# Mutating a minibinder against a SUKH-3 domain protein

The target is a SUKH-3 domain containing protein from Actinomycetes.

Target sequence: MAGISEALPGGCRSEETDRVLRAAGWHPGRSVPTAEWERVLHERGGFAMHEAARRFLAEFGGLASEERGPGRTMARTGFRLDPLAAEWDDEIFDVLSEEAGAYPYPVGEADRRSTYLGIAPDGKVYAGMDSVTLLAETADVALEKLIEGIR

Starting binder sequence: VELTPKERYRFFKRVVRSALARATSPEERARAYDALTELIGELARSEDDVARMLRLLRFYFSQAARR

A model of the two together, with the target as the first chain:
């Protein structure tokens, strides 16, 4: 089906990104509870969930894709938006925060579970494990890059 | 008594730190990395265990290489 942009203001979601998100369980108005993730990550890793992370996880938390194949600039390797992947890795996130000059909150993993994903209070999304890169200025673009194989 | 996933992870972390403290050359670090990778196969009980331990292993060895 040809994609029609029904994206919210600030972005035009590609047909492929929309397809993959919906196949993973996303729908307009999706909102899942975030309180348990917040409690566990705070208790076990000292993470403090800020509003950008809360909004992202309410809409996208729990989604995963294992779709493989050619991407736009690299192969697609999947992602899992489960913030608990980082629950015992506050040390790693301390390094990521120092290198980013920001405070990314864990929102999942990518690249065959080799890379953490984090969202900073200003909404920027970072990817990293032993070094950090700015994946995207916004969550919508970050998801597009993860889904369509753009790095 | 069976270890919990967190106990397995913490045990692995201690072994990684100990092995890196003893490895004083690039060759020793490479051998330690290989041995620790094999230990993951013996210790892990789930795909989650494997993913967490492998990330931890890569993290510590990467940090050691930078320092």
């Amino acid at each position: 089906m040809a994609g029609i942009s029904e994206a919210l203001p600030g972005g035009c979601r590609s047909e492929e990104t929309d397809r993959v998100l919906r196949a993973a369980g996303w729908h307009p108005g999706r909102s899942v509870p975030t309180a348990e993730w917040e409690r566990v990550l705070h208790e076990r890793g000292g993470f403090a969930m800020h509003e950008a992370a809360r909004r992202f996880l309410a809409e996208f938390g729990g989604l995963a894709s294992e779709e493989r194949g050619p991407g736009r600039t690299m192969a697609r390797t999947g992602f899992r938006l489960d913030p608990l992947a980082a629950e015992w890795d506050d040390e790693i996130f301390d390094v990521l925060s120092e290198e980013a000059g920001a405070y990314p909150y864990p929102v999942g993993e990518a690249d065959r579970r080799s890379t953490y994903l984090g969202i900073a209070p200003d909404g920027k999304v970072y990817a990293g494990m032993d070094s950090v890169t700015l994946l995207a200025e916004t969550a919508d673009v970050a998801l597009e890059k993860l889904i369509e194989g753009i790095r | 008594v069976e270890l919990t996933p967190k106990e397995r992870y913490r045990f692995f972390k201690r072994v990684v730190r100990s092995a890196l403290a003893r490895a004083t050359s690039p060759e020793e670090r490479a051998r330690a990395y290989d041995a620790l990778t094999e230990l993951i196969g013996e210790l892990a009980r789930s795909e989650d265990d494997v993913a967490r331990m492998l990330r931890l292993l890569r993290f510590y060895f990467s940090q050691a290489a930078r320092r």

Every structure here is computed, and every statement about binding is inferred from those models rather than measured.

## Variant 1: R52->E

The starting binder is the first template, the design to which mutations are applied. What does reversing a charge on its helix 3 with R52->E do?

Prediction: Computed binding goes down. Binder R52 forms a salt bridge with target E87, hydrogen-bonds to the L84 backbone and rests against W88. Glutamate probably repels E87, and its side chain cannot donate that hydrogen bond. The variant has no reliable placement on the target.

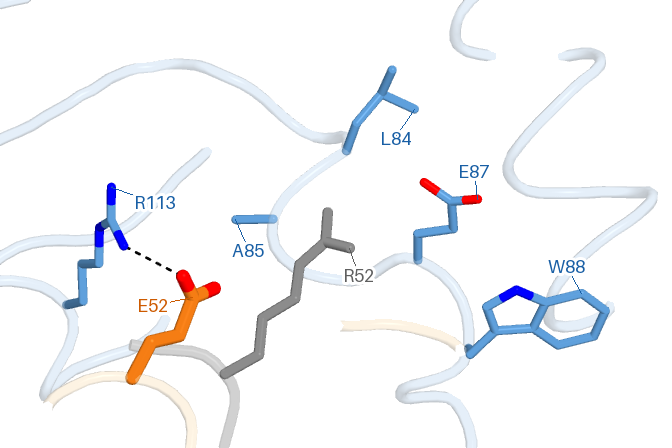
R52->E near target L84, E87 and W88, with the old side chain gray, the new one orange and target residues blue. Dashes in these pictures mark polar contacts in a single prediction; a bond that most other predictions lack is treated as absent in the text.

## Variant 2: R17->K, E47->Q, D48->G, R52->Q

What if R17->K on helix 1 accompanies the removal of three charges from helix 3?

Prediction: The variant is predicted to bind worse, and its position is uncertain. In the template, binder R17, D48 and R52 form salt bridges with target E91, R113 and E87, respectively, while binder E47 only grazes R113. Glycine and glutamine cannot form such bridges, a plausible cost, though no mutation is isolated.

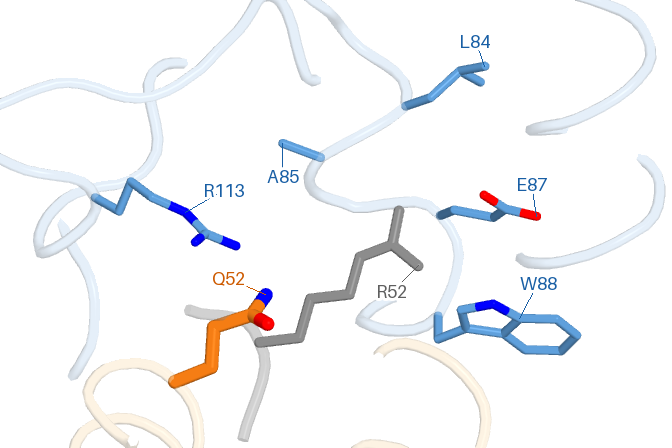
R52->Q beside target L84, A85, E87, W88 and R113.

## Variant 3: A51->K

How does a long, positive side chain fare in place of this helix 3 alanine?

Prediction: A51->K is expected to reduce affinity. Binder A51 sits against target R113, so lysine may bring both crowding and charge repulsion. The model gives no dependable arrangement in which to check this.

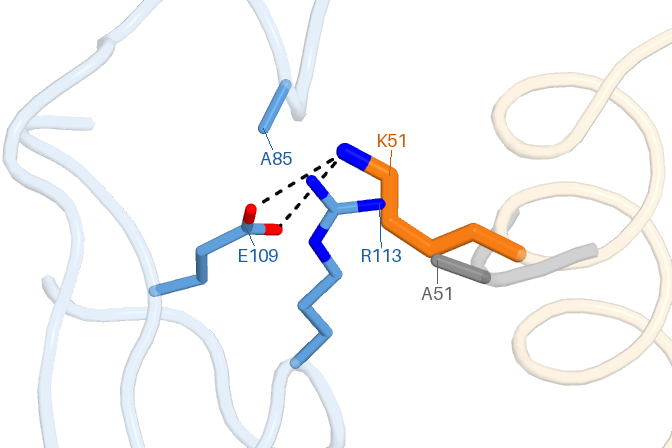
A51->K with target A85, E109 and R113.

## Variant 4: R66->Y

What follows from placing an aromatic ring near the end of helix 3?

Prediction: Predicted affinity decreases with R66->Y, and no clear binding mode emerges. Binder R66 pairs with target E99 and hydrogen-bonds to the D130 backbone. Tyrosine lacks the charge to pair with E99, which may explain the loss.

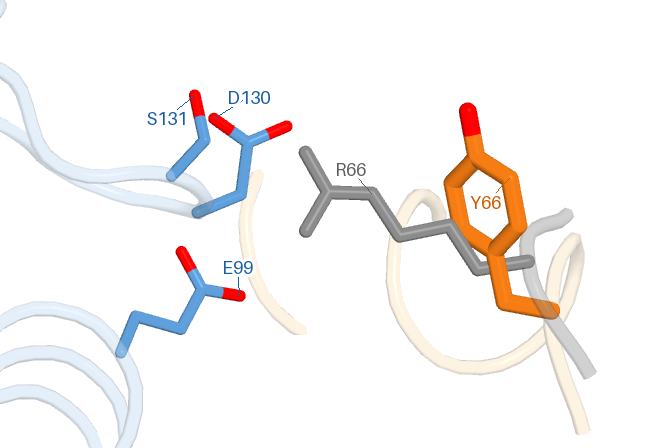
R66->Y with target E99, D130 and S131.

## Variant 5: E47->T, D48->P, R52->L, R55->V

What happens when four charged residues of helix 3 become neutral?

Prediction: Computed binding goes down, with the docking unresolved. Binder R55 forms a salt bridge with target E109, lies against S114 and Y116, and hydrogen-bonds to Y116 and the R113 backbone. Valine cannot supply those polar contacts. The charges of binder D48 and R52 also disappear, and proline may disturb the helix, so several causes are possible.

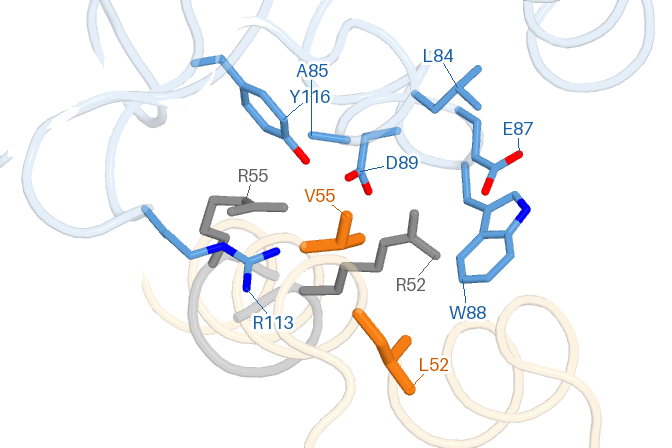
R55->V and R52->L overlaid on the template's pose, near target E87, W88, R113 and Y116.

## Variant 6: E47->R, R55->Y, L56->I, Y60->F

How does this mix of charge and shape changes on helix 3 compare with the template?

Prediction: It is predicted to bind worse and cannot be placed with confidence. Besides replacing binder R55, it removes the hydroxyl through which binder Y60 bonds to target E91. Binder E47 has little target contact and L56 no consistent contact, making the other two mutations likelier causes.

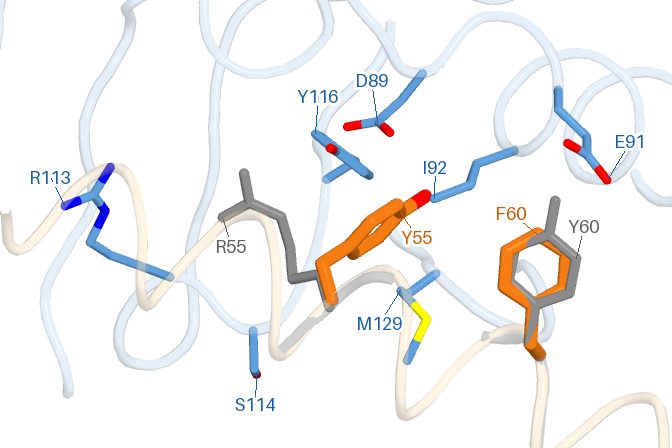
R55->Y and Y60->F overlaid on the template's pose, near target E91, R113, S114 and Y116.

## Variant 7: R55->Y

What does R55->Y do alone?

Prediction: Predicted affinity decreases, and the modelled complex is unreliable. Tyrosine can pack and hydrogen-bond, but cannot form a salt bridge with target E109. This suggests that arginine's charge is useful here despite the nearby positive target R113.

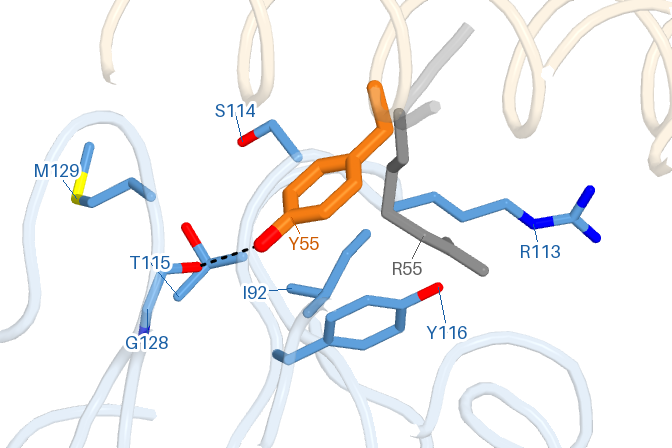
R55->Y among target R113, S114, Y116 and M129.

## Variant 8: P5->E

How does the binder respond when a proline early in helix 1 becomes acidic?

Prediction: P5->E is expected to reduce affinity. Binder P5 only brushes target W88, and the variant has no settled placement, so contacts do not explain the result.

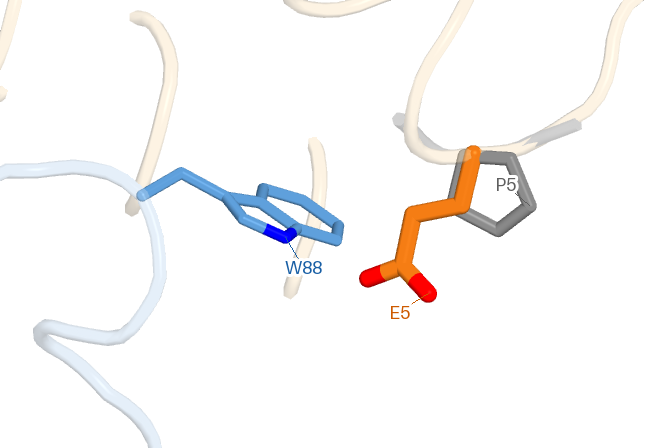
P5->E overlaid on the template's pose, beside target W88.

## Variant 9: P5->W

What about a large aromatic residue at the same position?

Prediction: Computed binding goes down with P5->W. No trustworthy structure emerges to show stacking with target W88. Since two very different replacements both lose, proline may matter for shaping the start of the helix.

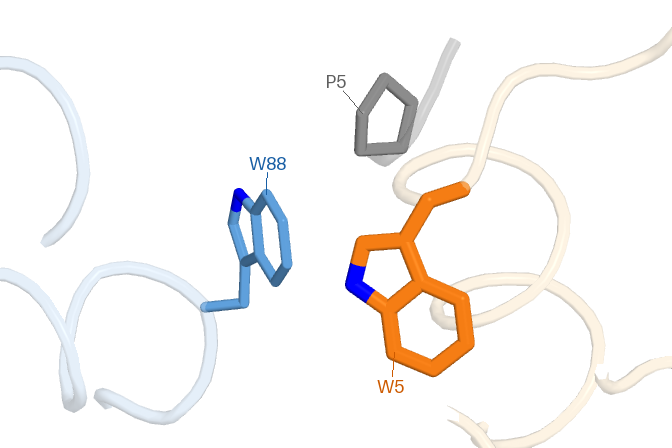
P5->W beside target W88.

## Variant 10: K6->Q

What is the effect of exchanging a helix 1 lysine for a neutral amide?

Prediction: Predicted affinity increases greatly. Binder Q6 lies against target W88 as lysine did, and binder R52 gains packing against target A85. Removing the charge may let this region seat better, although the small contact change hardly explains so large a gain. K6->Q joins the template.

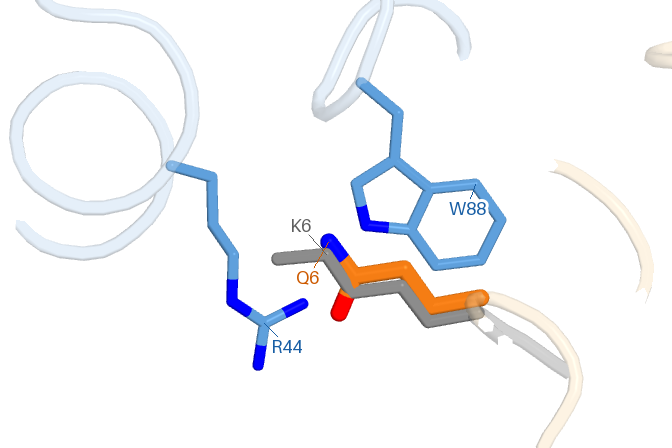
K6->Q with target R44 and W88.

## Variant 11: Y9->H

With Q6 in place, what does a smaller ring at position 9 of helix 1 do?

Prediction: The Y9->H variant is predicted to bind worse. Histidine keeps the contact with target W88 but loses tyrosine's hydrogen bond to target D89, probably because it has less reach. Y9 stays.

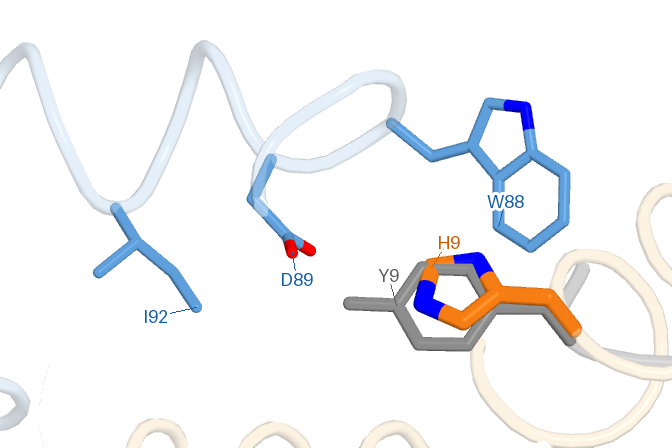
Y9->H with target W88, D89 and I92.

## Variant 12: E47->A, A51->G, F59->Y, S62->D

Suppose helix 3 has two side chains trimmed and two made more polar. What results?

Prediction: Computed binding goes down sharply, leaving no credible docking. Binder F59 nestles against target E91, I92 and V95, where an added hydroxyl may fit poorly. Binder S62 bonds to the backbone of target D130, whose charge could repel aspartate. Glycine also removes the methyl that meets target R113. These effects cannot be separated.

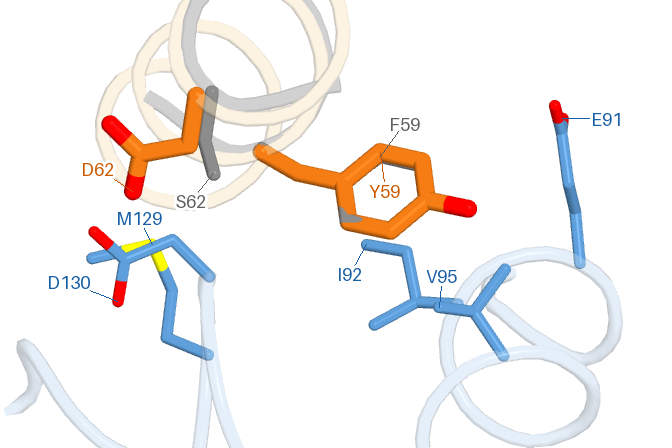
F59->Y and S62->D overlaid on the template's pose, near target E91, I92, V95, M129 and D130.

## Variant 13: A51->V, M53->Q, L54->G, R66->K

What if helix 3 gains a valine, gives up two other hydrophobic side chains and swaps one basic residue for another?

Prediction: The combination is expected to enhance affinity. Binder V51 still touches target R113, and binder K66 keeps the salt bridge to target E99 and the bond to the D130 backbone. Positions 53 and 54 make no lasting target contact before or after. Valine may pack more fully, but the contacts reveal no clear cause and no single mutation can be credited. All four enter the template.

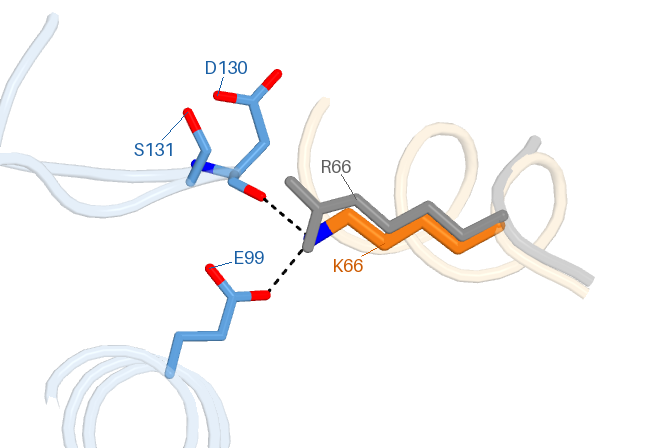
R66->K with target E99, D130 and S131.

## Variant 14: E42->R

What does a charge reversal on helix 2 do?

Prediction: Computed binding is about unchanged by E42->R. Neither side chain engages the target consistently, which probably explains the indifference. The template keeps E42.

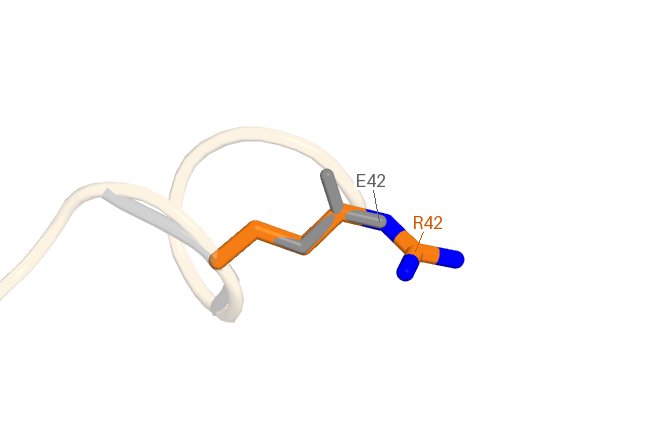
E42->R, with no target residue close enough to draw.

## Variant 15: P5->K, Y9->E, R55->M, Q63->R

How does redistributing charge across helices 1 and 3 play out?

Prediction: Predicted affinity decreases steeply, and the binder adopts a different pose. Binder K5 and E9 now meet target R113 instead of W88. Binder M55 touches target S114 and M129 without arginine's polar network, and position 63 trades packing on target V95 for a salt bridge with E91. The new contacts apparently do not make up for the old.

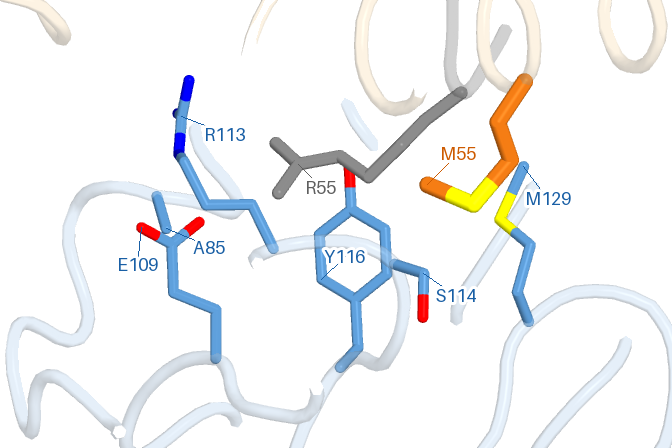
R55->M among target E109, R113, S114, Y116 and M129.

## Variant 16: Q6->Y, R52->V, F59->Y, S62->Y

What comes of introducing three tyrosines and a valine across helices 1 and 3?

Prediction: This variant is predicted to bind far worse, with no well-defined placement. Valine cannot reproduce the bonds from binder R52 to target E87 and the L84 and A85 backbones. The tyrosines may also crowd target W88, the I92 patch and D130. Both variants containing F59->Y fare badly, but neither isolates it.

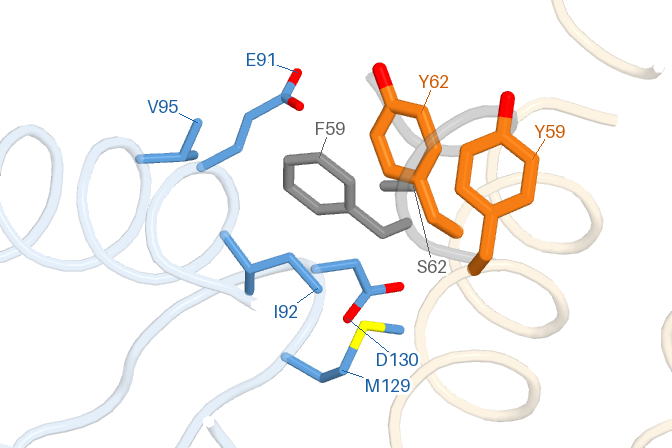
F59->Y and S62->Y overlaid on the template's pose, near target E91, I92, V95, M129 and D130.

## Variant 17: Q6->M, D48->M, R58->K, S62->M

How do three methionines and a lysine on the same helices fare?

Prediction: Computed binding goes down a long way, and the pose shifts. Binder M6 still meets target W88, but position 48 trades its bridge to target R113 for packing on W88. Position 58 leaves target S114 and M129 to pair with D130, while binder M62 disengages.

Elsewhere, binder Y9 loses target W88 and D89, and binder R52 loses its bond to target L84. New contacts, from binder R10 to target E43 and R44 and from binder K13 to target D90, seem insufficient to compensate.

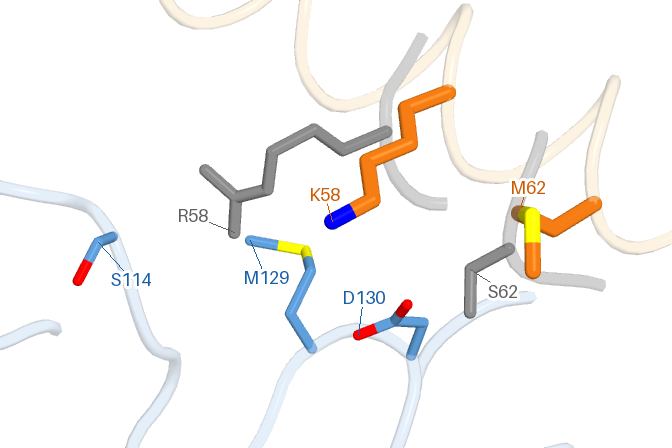
R58->K and S62->M with target S114, M129 and D130.

## Variant 18: Y9->N, D48->E, Y60->W, K66->E

What happens when two tyrosines are replaced, an acid is lengthened and a charge is reversed?

Prediction: These mutations are expected to reduce affinity greatly, and the binder's position becomes uncertain. Binder E66 probably repels target E99, and binder N9 may be too short to span target W88 and D89. Tryptophan lacks the hydroxyl that bonds to target E91, while binder E48 could still pair with target R113. The share of each is unknown.

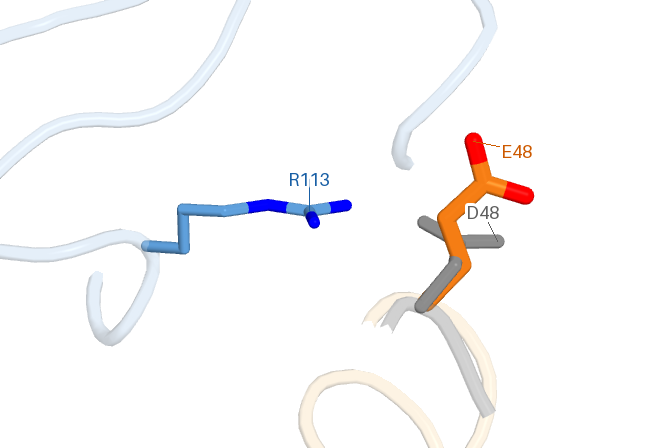
D48->E overlaid on the template's pose, beside target R113.

## The resulting design: K6->Q, A51->V, M53->Q, L54->G, R66->K

Variant 13 is the best design overall. It is predicted to bind far better than the starting binder, and its interface is modelled with confidence.

Final sequence: VELTPQERYRFFKRVVRSALARATSPEERARAYDALTELIGELARSEDDVVRQGRLLRFYFSQAAKR

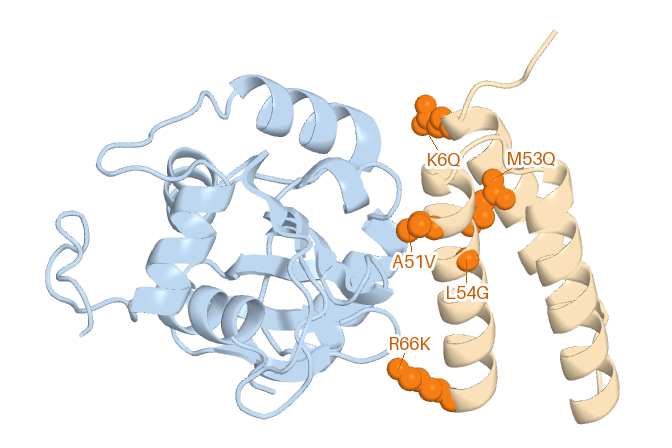
The whole final complex, with the target pale blue, the binder pale orange and side chains that differ from the start as orange spheres.

## What this target wants from a binder

The predictions favor a helix 3 that matches the target's acidic residues with positive side chains. Arginine suits binder positions 52 and 55, where it pairs with target E87 and E109 and also bonds to the target backbone. Either lysine or arginine at position 66 reaches target E99. Opposite the positive target R113, the favored designs have aspartate at 48 and a small hydrophobic residue at 51.

They also keep binder F59 against target I92, V95 and M129, binder Y60 bonded to target E91, and a small, neutral S62 beside target D130, although these choices, like D48, are tested only in combinations. On helix 1, the predictions favor P5, Q6 and Y9 around target W88, with glutamine giving the clearest single gain and tyrosine reaching target D89.

The models argue against neutral or acidic residues at binder positions 52, 55 and 66, lysine at 51, and replacing several interface residues at once with different chemistry.